Mutations in a nanobody designed against the PqqA binding protein

The starting design was a nanobody (VHH) of 115 residues, modelled with all three CDR loops against a largely helical face of the PqqA binding protein from Methylococcus capsulatus. All structures and binding outcomes here were computed, and none has been tested by experiment.

Target sequence: MSLQPDTLLELSPLLRMQWEEAQQRYVILYPEGMIELNETAAAILELCDGQHNLTSIVDKLERKYDASGIEPDVREMLESALNNGWIREIIAY

Starting design: QLQLVESGGGLVQAGGSMRLSCAASRNSKLAEMGWHRQAPGKQRELVAKIVLAKPDYADSVKGRFTISRDNTKNTVYLQMNSLKVEDTAVYYCAATRFYSVGDYWGQGTQVTVSS

Folding the sequences together gives this model.
Amino acid sequence: MSLQPDTLLELSPLLRMQWEEAQQRYVILYPEGMIELNETAAAILELCDGQHNLTSIVDKLERKYDASGIEPDVREMLESALNNGWIREIIAY
Amino acid sequence: QLQLVESGGGLVQAGGSMRLSCAASRNSKLAEMGWHRQAPGKQRELVAKIVLAKPDYADSVKGRFTISRDNTKNTVYLQMNSLKVEDTAVYYCAATRFYSVGDYWGQGTQVTVSS
Repeated sequence: MSLQPDTLLELSPLLRMQWEEAQQRYVILYPEGMIELNETAAAILELCDGQHNLTSIVDKLERKYDASGIEPDVREMLESALNNGWIREIIAY
Repeated sequence: QLQLVESGGGLVQAGGSMRLSCAASRNSKLAEMGWHRQAPGKQRELVAKIVLAKPDYADSVKGRFTISRDNTKNTVYLQMNSLKVEDTAVYYCAATRFYSVGDYWGQGTQVTVSS
């Protein structure tokens, strides 16, 4: 099932995103380890704060990076993050 | 898998110009491409990167170097002007997919600036 474009997204409370000085990159810290993020992945996950959805994330990234046509790439990243349990969907009542 | 191939390095006199190229071996969705350099006895440092369409430069090269990319050729370029002896280093191309763990790196190309 594909991610709906208006579903709000948030980082899993079991994870923390942190800047790592030695790597000069953001990382995701989880109980068993750490994963390095490139700049675009970090920018997407930073917007997973419970106040953004696929549509608004794409809009903000296209503006920040002077890009267009990145919705498929952002969608793929967000769906992968959902499958890995890095982010979760906020269900409206 | 994805390979990065650098070209364009060599010997140049101070004040001169040189253009580096880095071609990706296949049509990949590369979000970031850029250049790092490592001078003898020093740590590798970022020179310039382009994230999607937005370039970013190390302070030491601003105004002298220009990064650009040609998405139709999957190639990133580094135009280096007003070269200084301090710019002498091995220059490495780097790239990442839109989201990924780990970078792809080229083999490096030597740039030597003589006084």

Residues are numbered sequentially along each chain, not by an antibody scheme. In the binder's CDR3, Thr96 and the backbone of Arg97 hydrogen-bonded to target Asn38, Phe98 lay among target Ile44, Ile70, Asp73 and Val74, and Tyr99 rested on target Glu76, Met77 and Ser80. CDR2 covered the target's Tyr65 and the loop after it. Salt bridges joined binder Lys29, Lys49 and Asp103 to target Asp73, Glu39 and Arg25, respectively.

The first variant put tyrosine in place of the binder's Glu32, glycine in place of Ala53 and leucine in place of Phe98, and its predicted binding was far weaker. The old residues had touched target Asn38 and Glu39, Asp66, and the patch around Ile70, respectively. The variant could not be placed reliably on the target, so the cause stayed unclear.

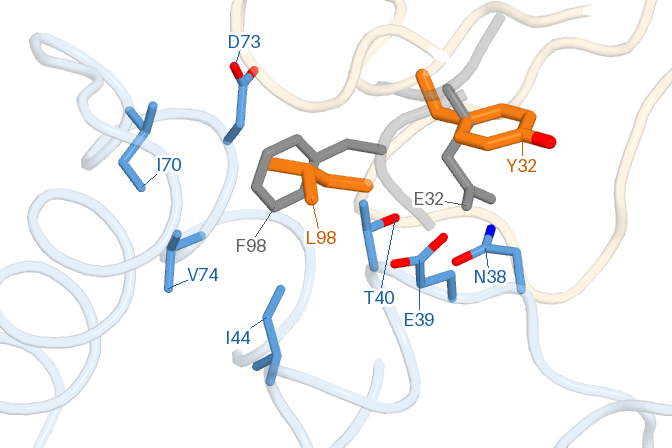
Leucine in place of Phe98 and tyrosine in place of Glu32, with target Glu39, Ile44 and Ile70; close-ups show old side chains gray, new ones orange and target residues blue. Each close-up shows one of several predicted models, with close polar atoms joined by dashes; the text follows the consensus of the predictions, so the two can differ.

Glutamate in place of Val101 and serine in place of Asp103 left predicted binding about the same. CDR3 gave up its contact with target Ile35 and its salt bridge to target Arg25, while binder Tyr99 gained a hydrogen bond to target Ser80. Neither lost contact appeared essential in this pose. The starting design remained the running best.

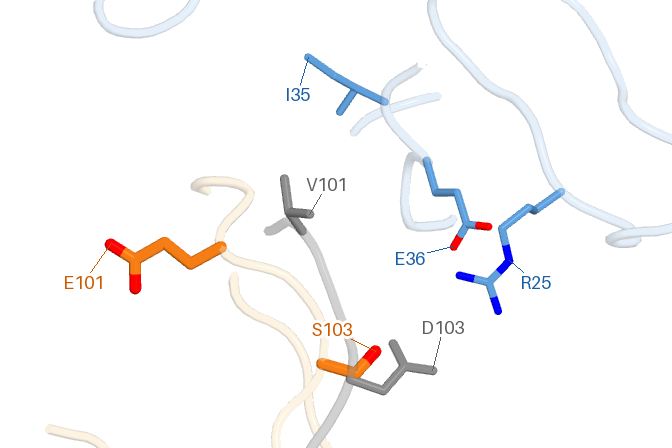
Glutamate in place of Val101 and serine in place of Asp103, with target Arg25, Ile35 and Glu36.

With proline in place of Ala31 and leucine in place of Glu32, the nanobody was less likely to bind, by the model. These CDR1 positions had met the target from Asn38 to Thr40, and the new pose was uncertain. Proline may have strained the loop, but its effect was not isolated.

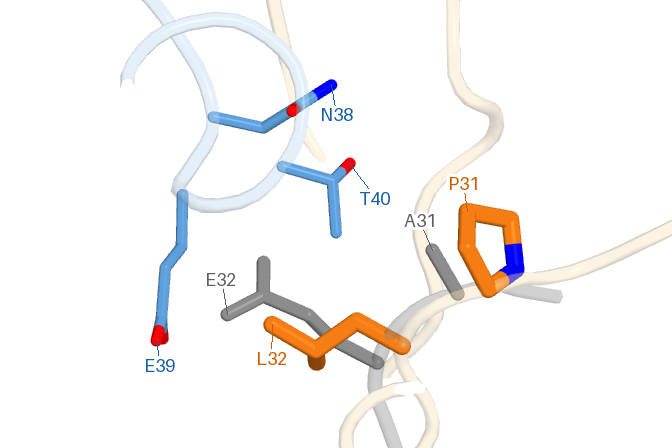
Leucine in place of Glu32 and proline in place of Ala31, with target Asn38, Glu39 and Thr40.

Histidine in place of Thr96, leucine in place of Phe98 and glutamate in place of Gly102 made predicted binding stronger. His96 hydrogen-bonded to target Arg25 and held target Asn38 through its backbone. The smaller Leu98 moved to target Ala41 and Met77 and formed a backbone hydrogen bond with Asn38, while Glu102 found no lasting partner. Binder Leu30 also reached the target. Closer backbone pairing around Asn38 may have helped, and all three mutations were carried forward.

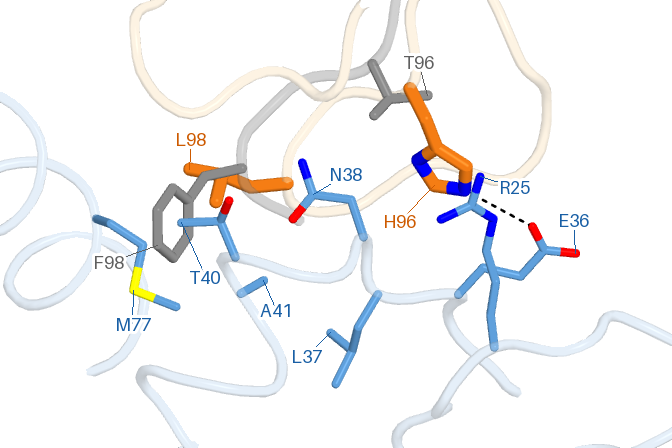
Leucine in place of Phe98 and histidine in place of Thr96, the old binder overlaid on the new pose, with target Arg25, Asn38 and Met77.

On this new running best, tyrosine in place of Glu32 and glycine in place of Ala53 gave far weaker predicted binding. Glu32 had been making a salt bridge to target Arg25 and a hydrogen bond to the backbone of target Glu39, whereas Ala53 only grazed the target near Asp66. No dependable pose emerged to show which loss mattered.

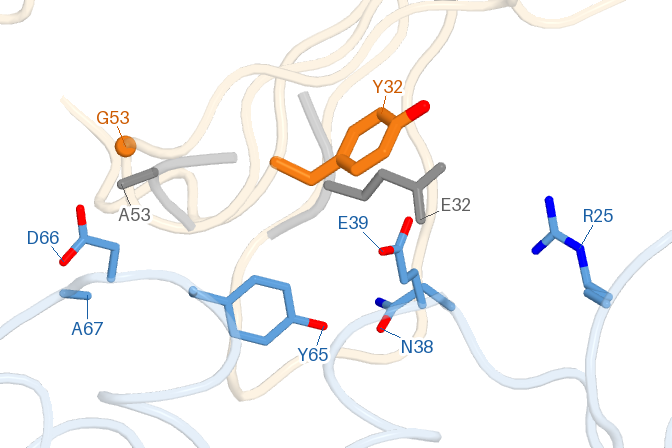
Tyrosine in place of Glu32 and glycine in place of Ala53, with target Arg25, Glu39 and Asp66.

A variant with histidine in place of Leu30 and isoleucine in place of His96 was far less likely to bind, by the model. Leu30 had nestled against target Thr40, Asp73, Val74 and Met77, a partly hydrophobic surface that may suit histidine poorly. Isoleucine also cannot make the side-chain hydrogen bond to target Arg25. The new placement was too doubtful to confirm either explanation.

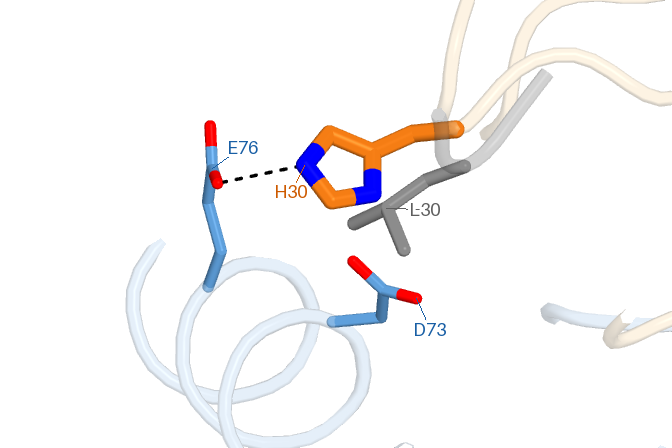
Histidine in place of Leu30, the old binder overlaid on the new pose, with target Asp73 and Glu76.

Leucine in place of Glu32 and arginine in place of Tyr99 strengthened predicted binding. Leu32 only brushed target Glu39, but it removed a negative charge from beside that acid. Arg99 traded the tyrosine's contacts with target Leu37, Ala41, Met77 and Trp86 for a salt bridge to Glu76. The pose shifted, bringing the side chain of binder His96 to target Asn38 and binder Leu98 to target Ile70 and Asp73. A better charge match with this acidic face was a plausible reason, and both mutations were kept.

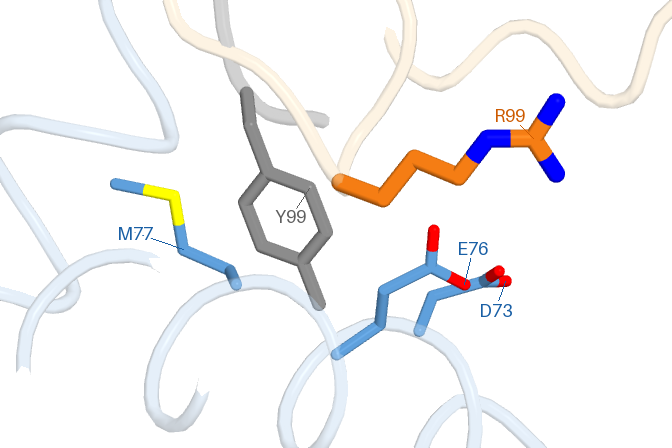
Arginine in place of Tyr99, the old binder overlaid on the new pose, with target Asp73, Glu76 and Met77.

Threonine in place of His96 and tyrosine in place of Arg99 restored two starting residues, and predicted binding became far weaker. The histidine had bonded to target Asn38 and the arginine to target Glu76. Without them the model found no convincing pose, suggesting that the shifted arrangement relied on at least one.

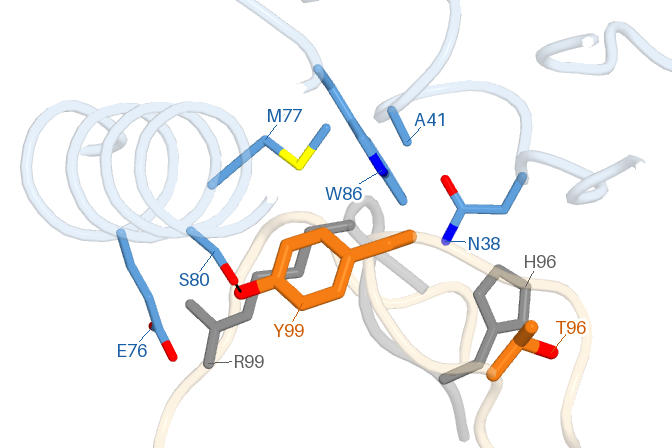
Tyrosine in place of Arg99 and threonine in place of His96, the old binder overlaid on the new pose, with target Asn38, Glu76 and Trp86.

Asparagine in place of Lys29, tyrosine in place of Leu32 and proline in place of Glu102 made binding far less likely, by the model. Asparagine lacks the charge that had paired with target Asp73, and proline could have disturbed the backbone hydrogen bond from position 102 to target Asn38. With the pose unresolved, both remained conjectures.

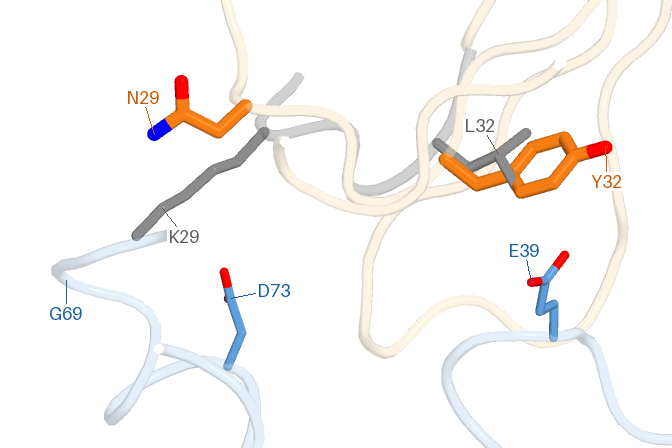
Tyrosine in place of Leu32 and asparagine in place of Lys29, with target Glu39, Gly69 and Asp73.

Next came methionine in place of Ala53, serine in place of Arg97 and glutamate in place of Arg99, with much weaker predicted binding. No trustworthy pose was found. Reversing the charge that faced target Glu76 may have caused repulsion, and methionine may have been too bulky where alanine had fitted against target Tyr65 and Asp66.

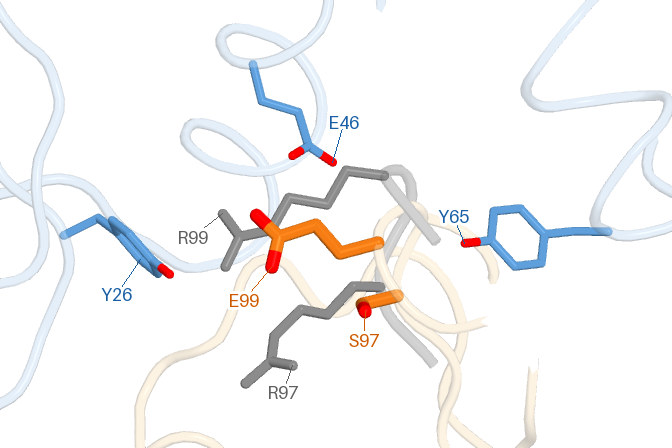
Glutamate in place of Arg99 and serine in place of Arg97, the old binder overlaid on the new pose, with target Tyr26, Glu46 and Tyr65.

With serine in place of Lys29 and arginine in place of Val51, predicted binding was far weaker. The variant removed the salt bridge to target Asp73 and set a long, charged side chain where a compact hydrophobic one had met target Tyr65. Either could have hurt, and the binder's position was uncertain.

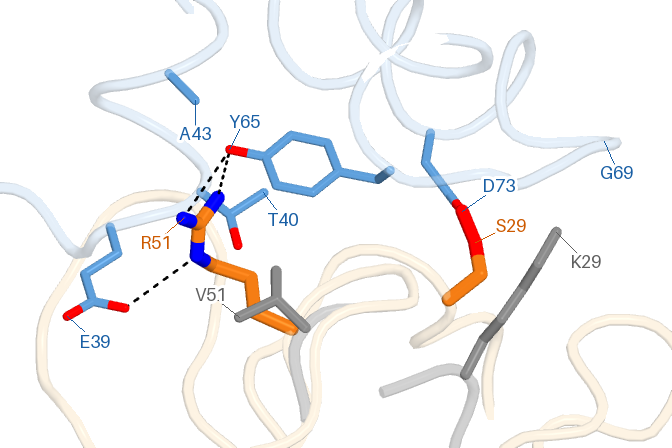
Arginine in place of Val51 and serine in place of Lys29, with target Glu39, Tyr65 and Asp73.

Asparagine in place of Lys29, threonine in place of Arg97 and glycine in place of Ser100 left the design far less likely to bind, by the model. Arg97 had made little contact, but Lys29 had paired with target Asp73, and the Ser100 backbone had bonded to target Asn38. The lost charge or a looser CDR3 might explain why no clear pose formed.

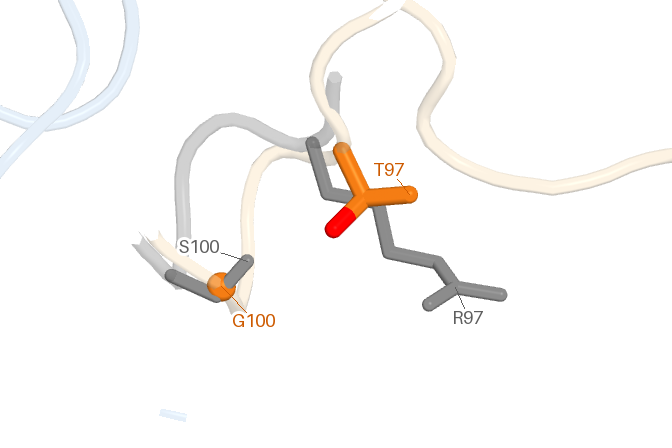
Glycine in place of Ser100 and threonine in place of Arg97, the old binder overlaid on the new pose, with no target residue near enough to draw.

Glutamine in place of Ala31 and leucine in place of Val101 weakened predicted binding greatly. Gln31 gained a hydrogen bond to target Asp73, and Leu101 kept target Asn38 and Trp86 but lost Leu37. Although other contacts formed, binder Ala53 and Lys54 lost theirs with target Tyr65 and Asp66. The larger side chains may have tilted CDR2 away.

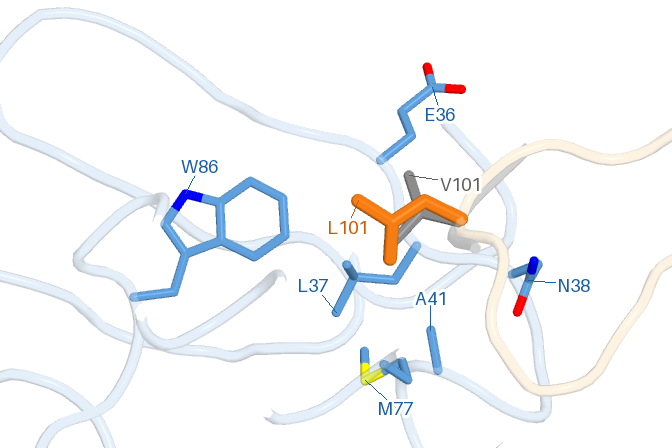
Leucine in place of Val101, with target Leu37, Asn38 and Trp86.

Tyrosine in place of Leu32, glycine in place of Ala53 and threonine in place of Arg97 made the nanobody more likely to bind, by the model. Their own contacts did not explain it: Tyr32 and Thr97 hardly reached the target, and Gly53 lost alanine's hold on target Tyr65 and Asp66. CDR3 may have seated better, since binder Leu98 now reached target Ile44 and binder Val101 reached target Ala41. This became the running best, although the same tyrosine and glycine had fared very poorly together in earlier backgrounds.

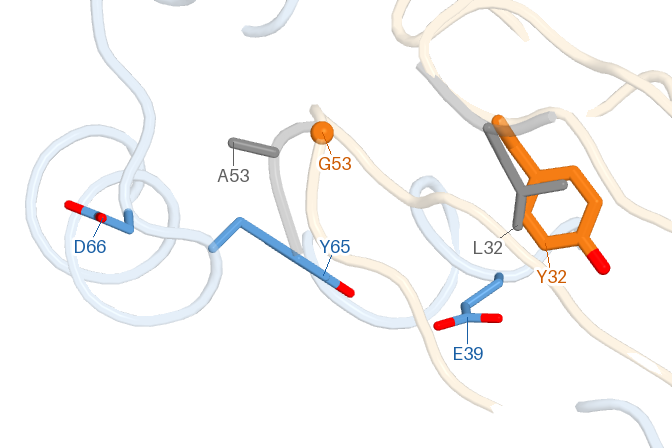
Glycine in place of Ala53 and tyrosine in place of Leu32, with target Glu39, Tyr65 and Asp66.

Tyrosine in place of Lys49 and aspartate in place of His96 produced far weaker predicted binding. Asp96 hydrogen-bonded to target Thr40 and the backbone of Glu39, but Tyr49 lost the salt bridge to Glu39. Binder Lys29 also parted from target Asp73, and binder Val101 lost its backbone pairing with target Asn38. A more negative binder probably suited this acidic surface less well.

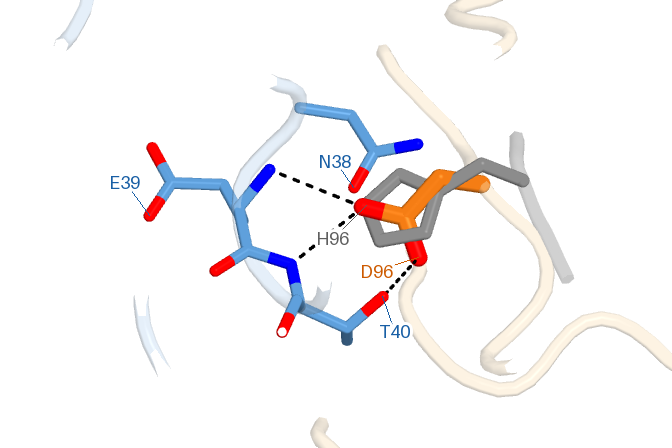
Aspartate in place of His96, with target Asn38, Glu39 and Thr40.

With isoleucine in place of Pro55 and tyrosine in place of Asp56, predicted binding was stronger. Neither old residue had held the target, and of the new ones only Tyr56 skimmed target Lys64 and Tyr65. Nearby, however, binder Gly53 gained a backbone hydrogen bond with target Tyr65, and binder Lys54 met target Asp66 while losing its bond to Lys64. Removing the proline or the acid may have let CDR2 settle. Both mutations were carried forward.

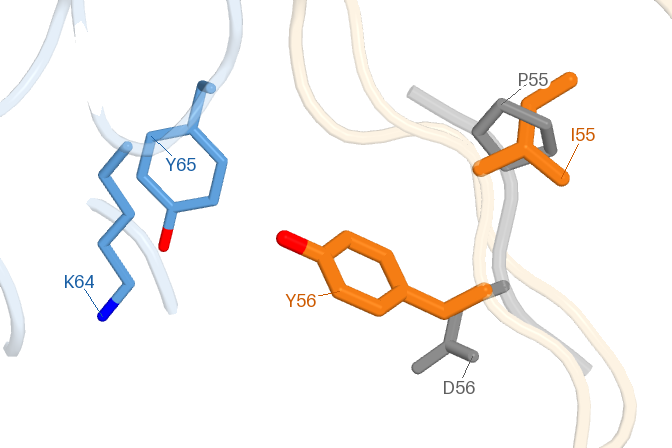
Tyrosine in place of Asp56 and isoleucine in place of Pro55, with target Lys64 and Tyr65.

Phenylalanine in place of His96 and proline in place of Glu102 made binding much less likely, by the model. His96 had hydrogen-bonded to target Asn38 and Thr40, and the Glu102 backbone to Asn38. Phenylalanine's ring has no polar atoms and proline has no amide hydrogen, so both could have undone this network, though no reliable pose showed it.

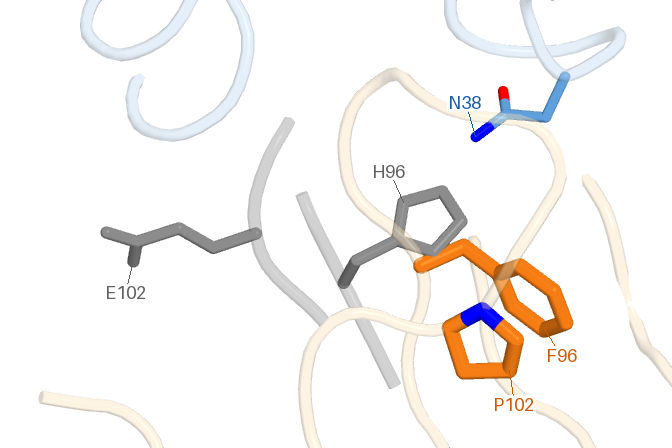
Phenylalanine in place of His96 and proline in place of Glu102, the old binder overlaid on the new pose, with target Asn38.

Alanine in place of Gly53 and serine in place of His96 gave weaker predicted binding. Ala53 kept the backbone bond to target Tyr65 and added contact with Asp66. Ser96 still touched target Asn38 but no longer hydrogen-bonded to it or to Thr40, which made the short serine the likelier cause.

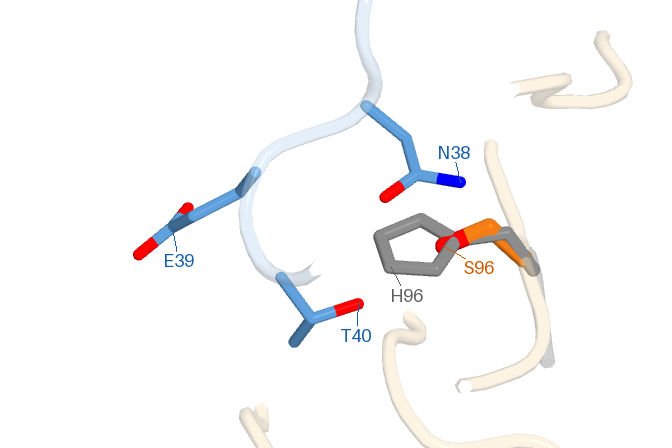
Serine in place of His96, with target Asn38, Glu39 and Thr40.

The best design overall was the variant that introduced Ile55 and Tyr56, and it also carried Tyr32, Gly53, His96, Thr97, Leu98, Arg99 and Glu102. Its predicted binding was far stronger than that of the start, and its interface was modelled with confidence.

Final design: QLQLVESGGGLVQAGGSMRLSCAASRNSKLAYMGWHRQAPGKQRELVAKIVLGKIYYADSVKGRFTISRDNTKNTVYLQMNSLKVEDTAVYYCAAHTLRSVEDYWGQGTQVTVSS

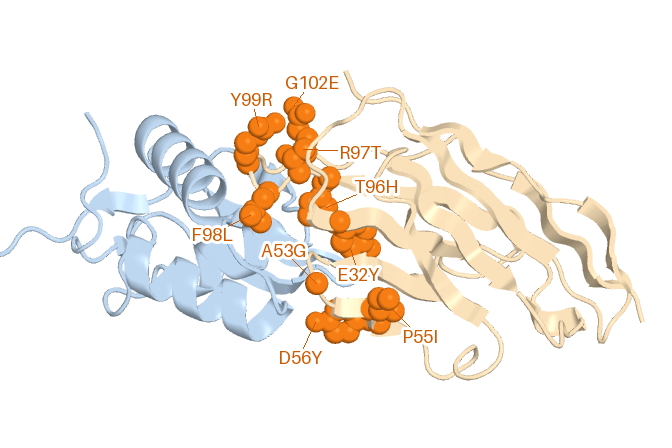
The final complex, with the target pale blue, the binder pale orange and side chains that differ from the start as orange spheres.

The predictions favored a binder that surrounded target Asn38 with hydrogen bonds, from a histidine at binder position 96 and from the backbone of positions 100 to 102. They favored moderately sized hydrophobic side chains alongside it, with Leu98 against target Thr40 and Ile70, and Val101 against target Leu37, Ala41, Met77 and Trp86. In CDR2, hydrophobic Val51 and Leu52 covered target Tyr65, and a small residue at position 53 paired with its backbone. Positive charges at binder positions 29, 49 and 99 faced target Asp73, Glu39 and Glu76.

The predictions disfavored variants that removed or reversed those charges, replaced His96, enlarged Val51 or Val101 to arginine or leucine, respectively, or put proline at position 31 or 102. Every variant combined mutations, so each of these preferences is an inference, and the results at positions 32 and 53 showed that a preference could reverse when the rest of the binder changed.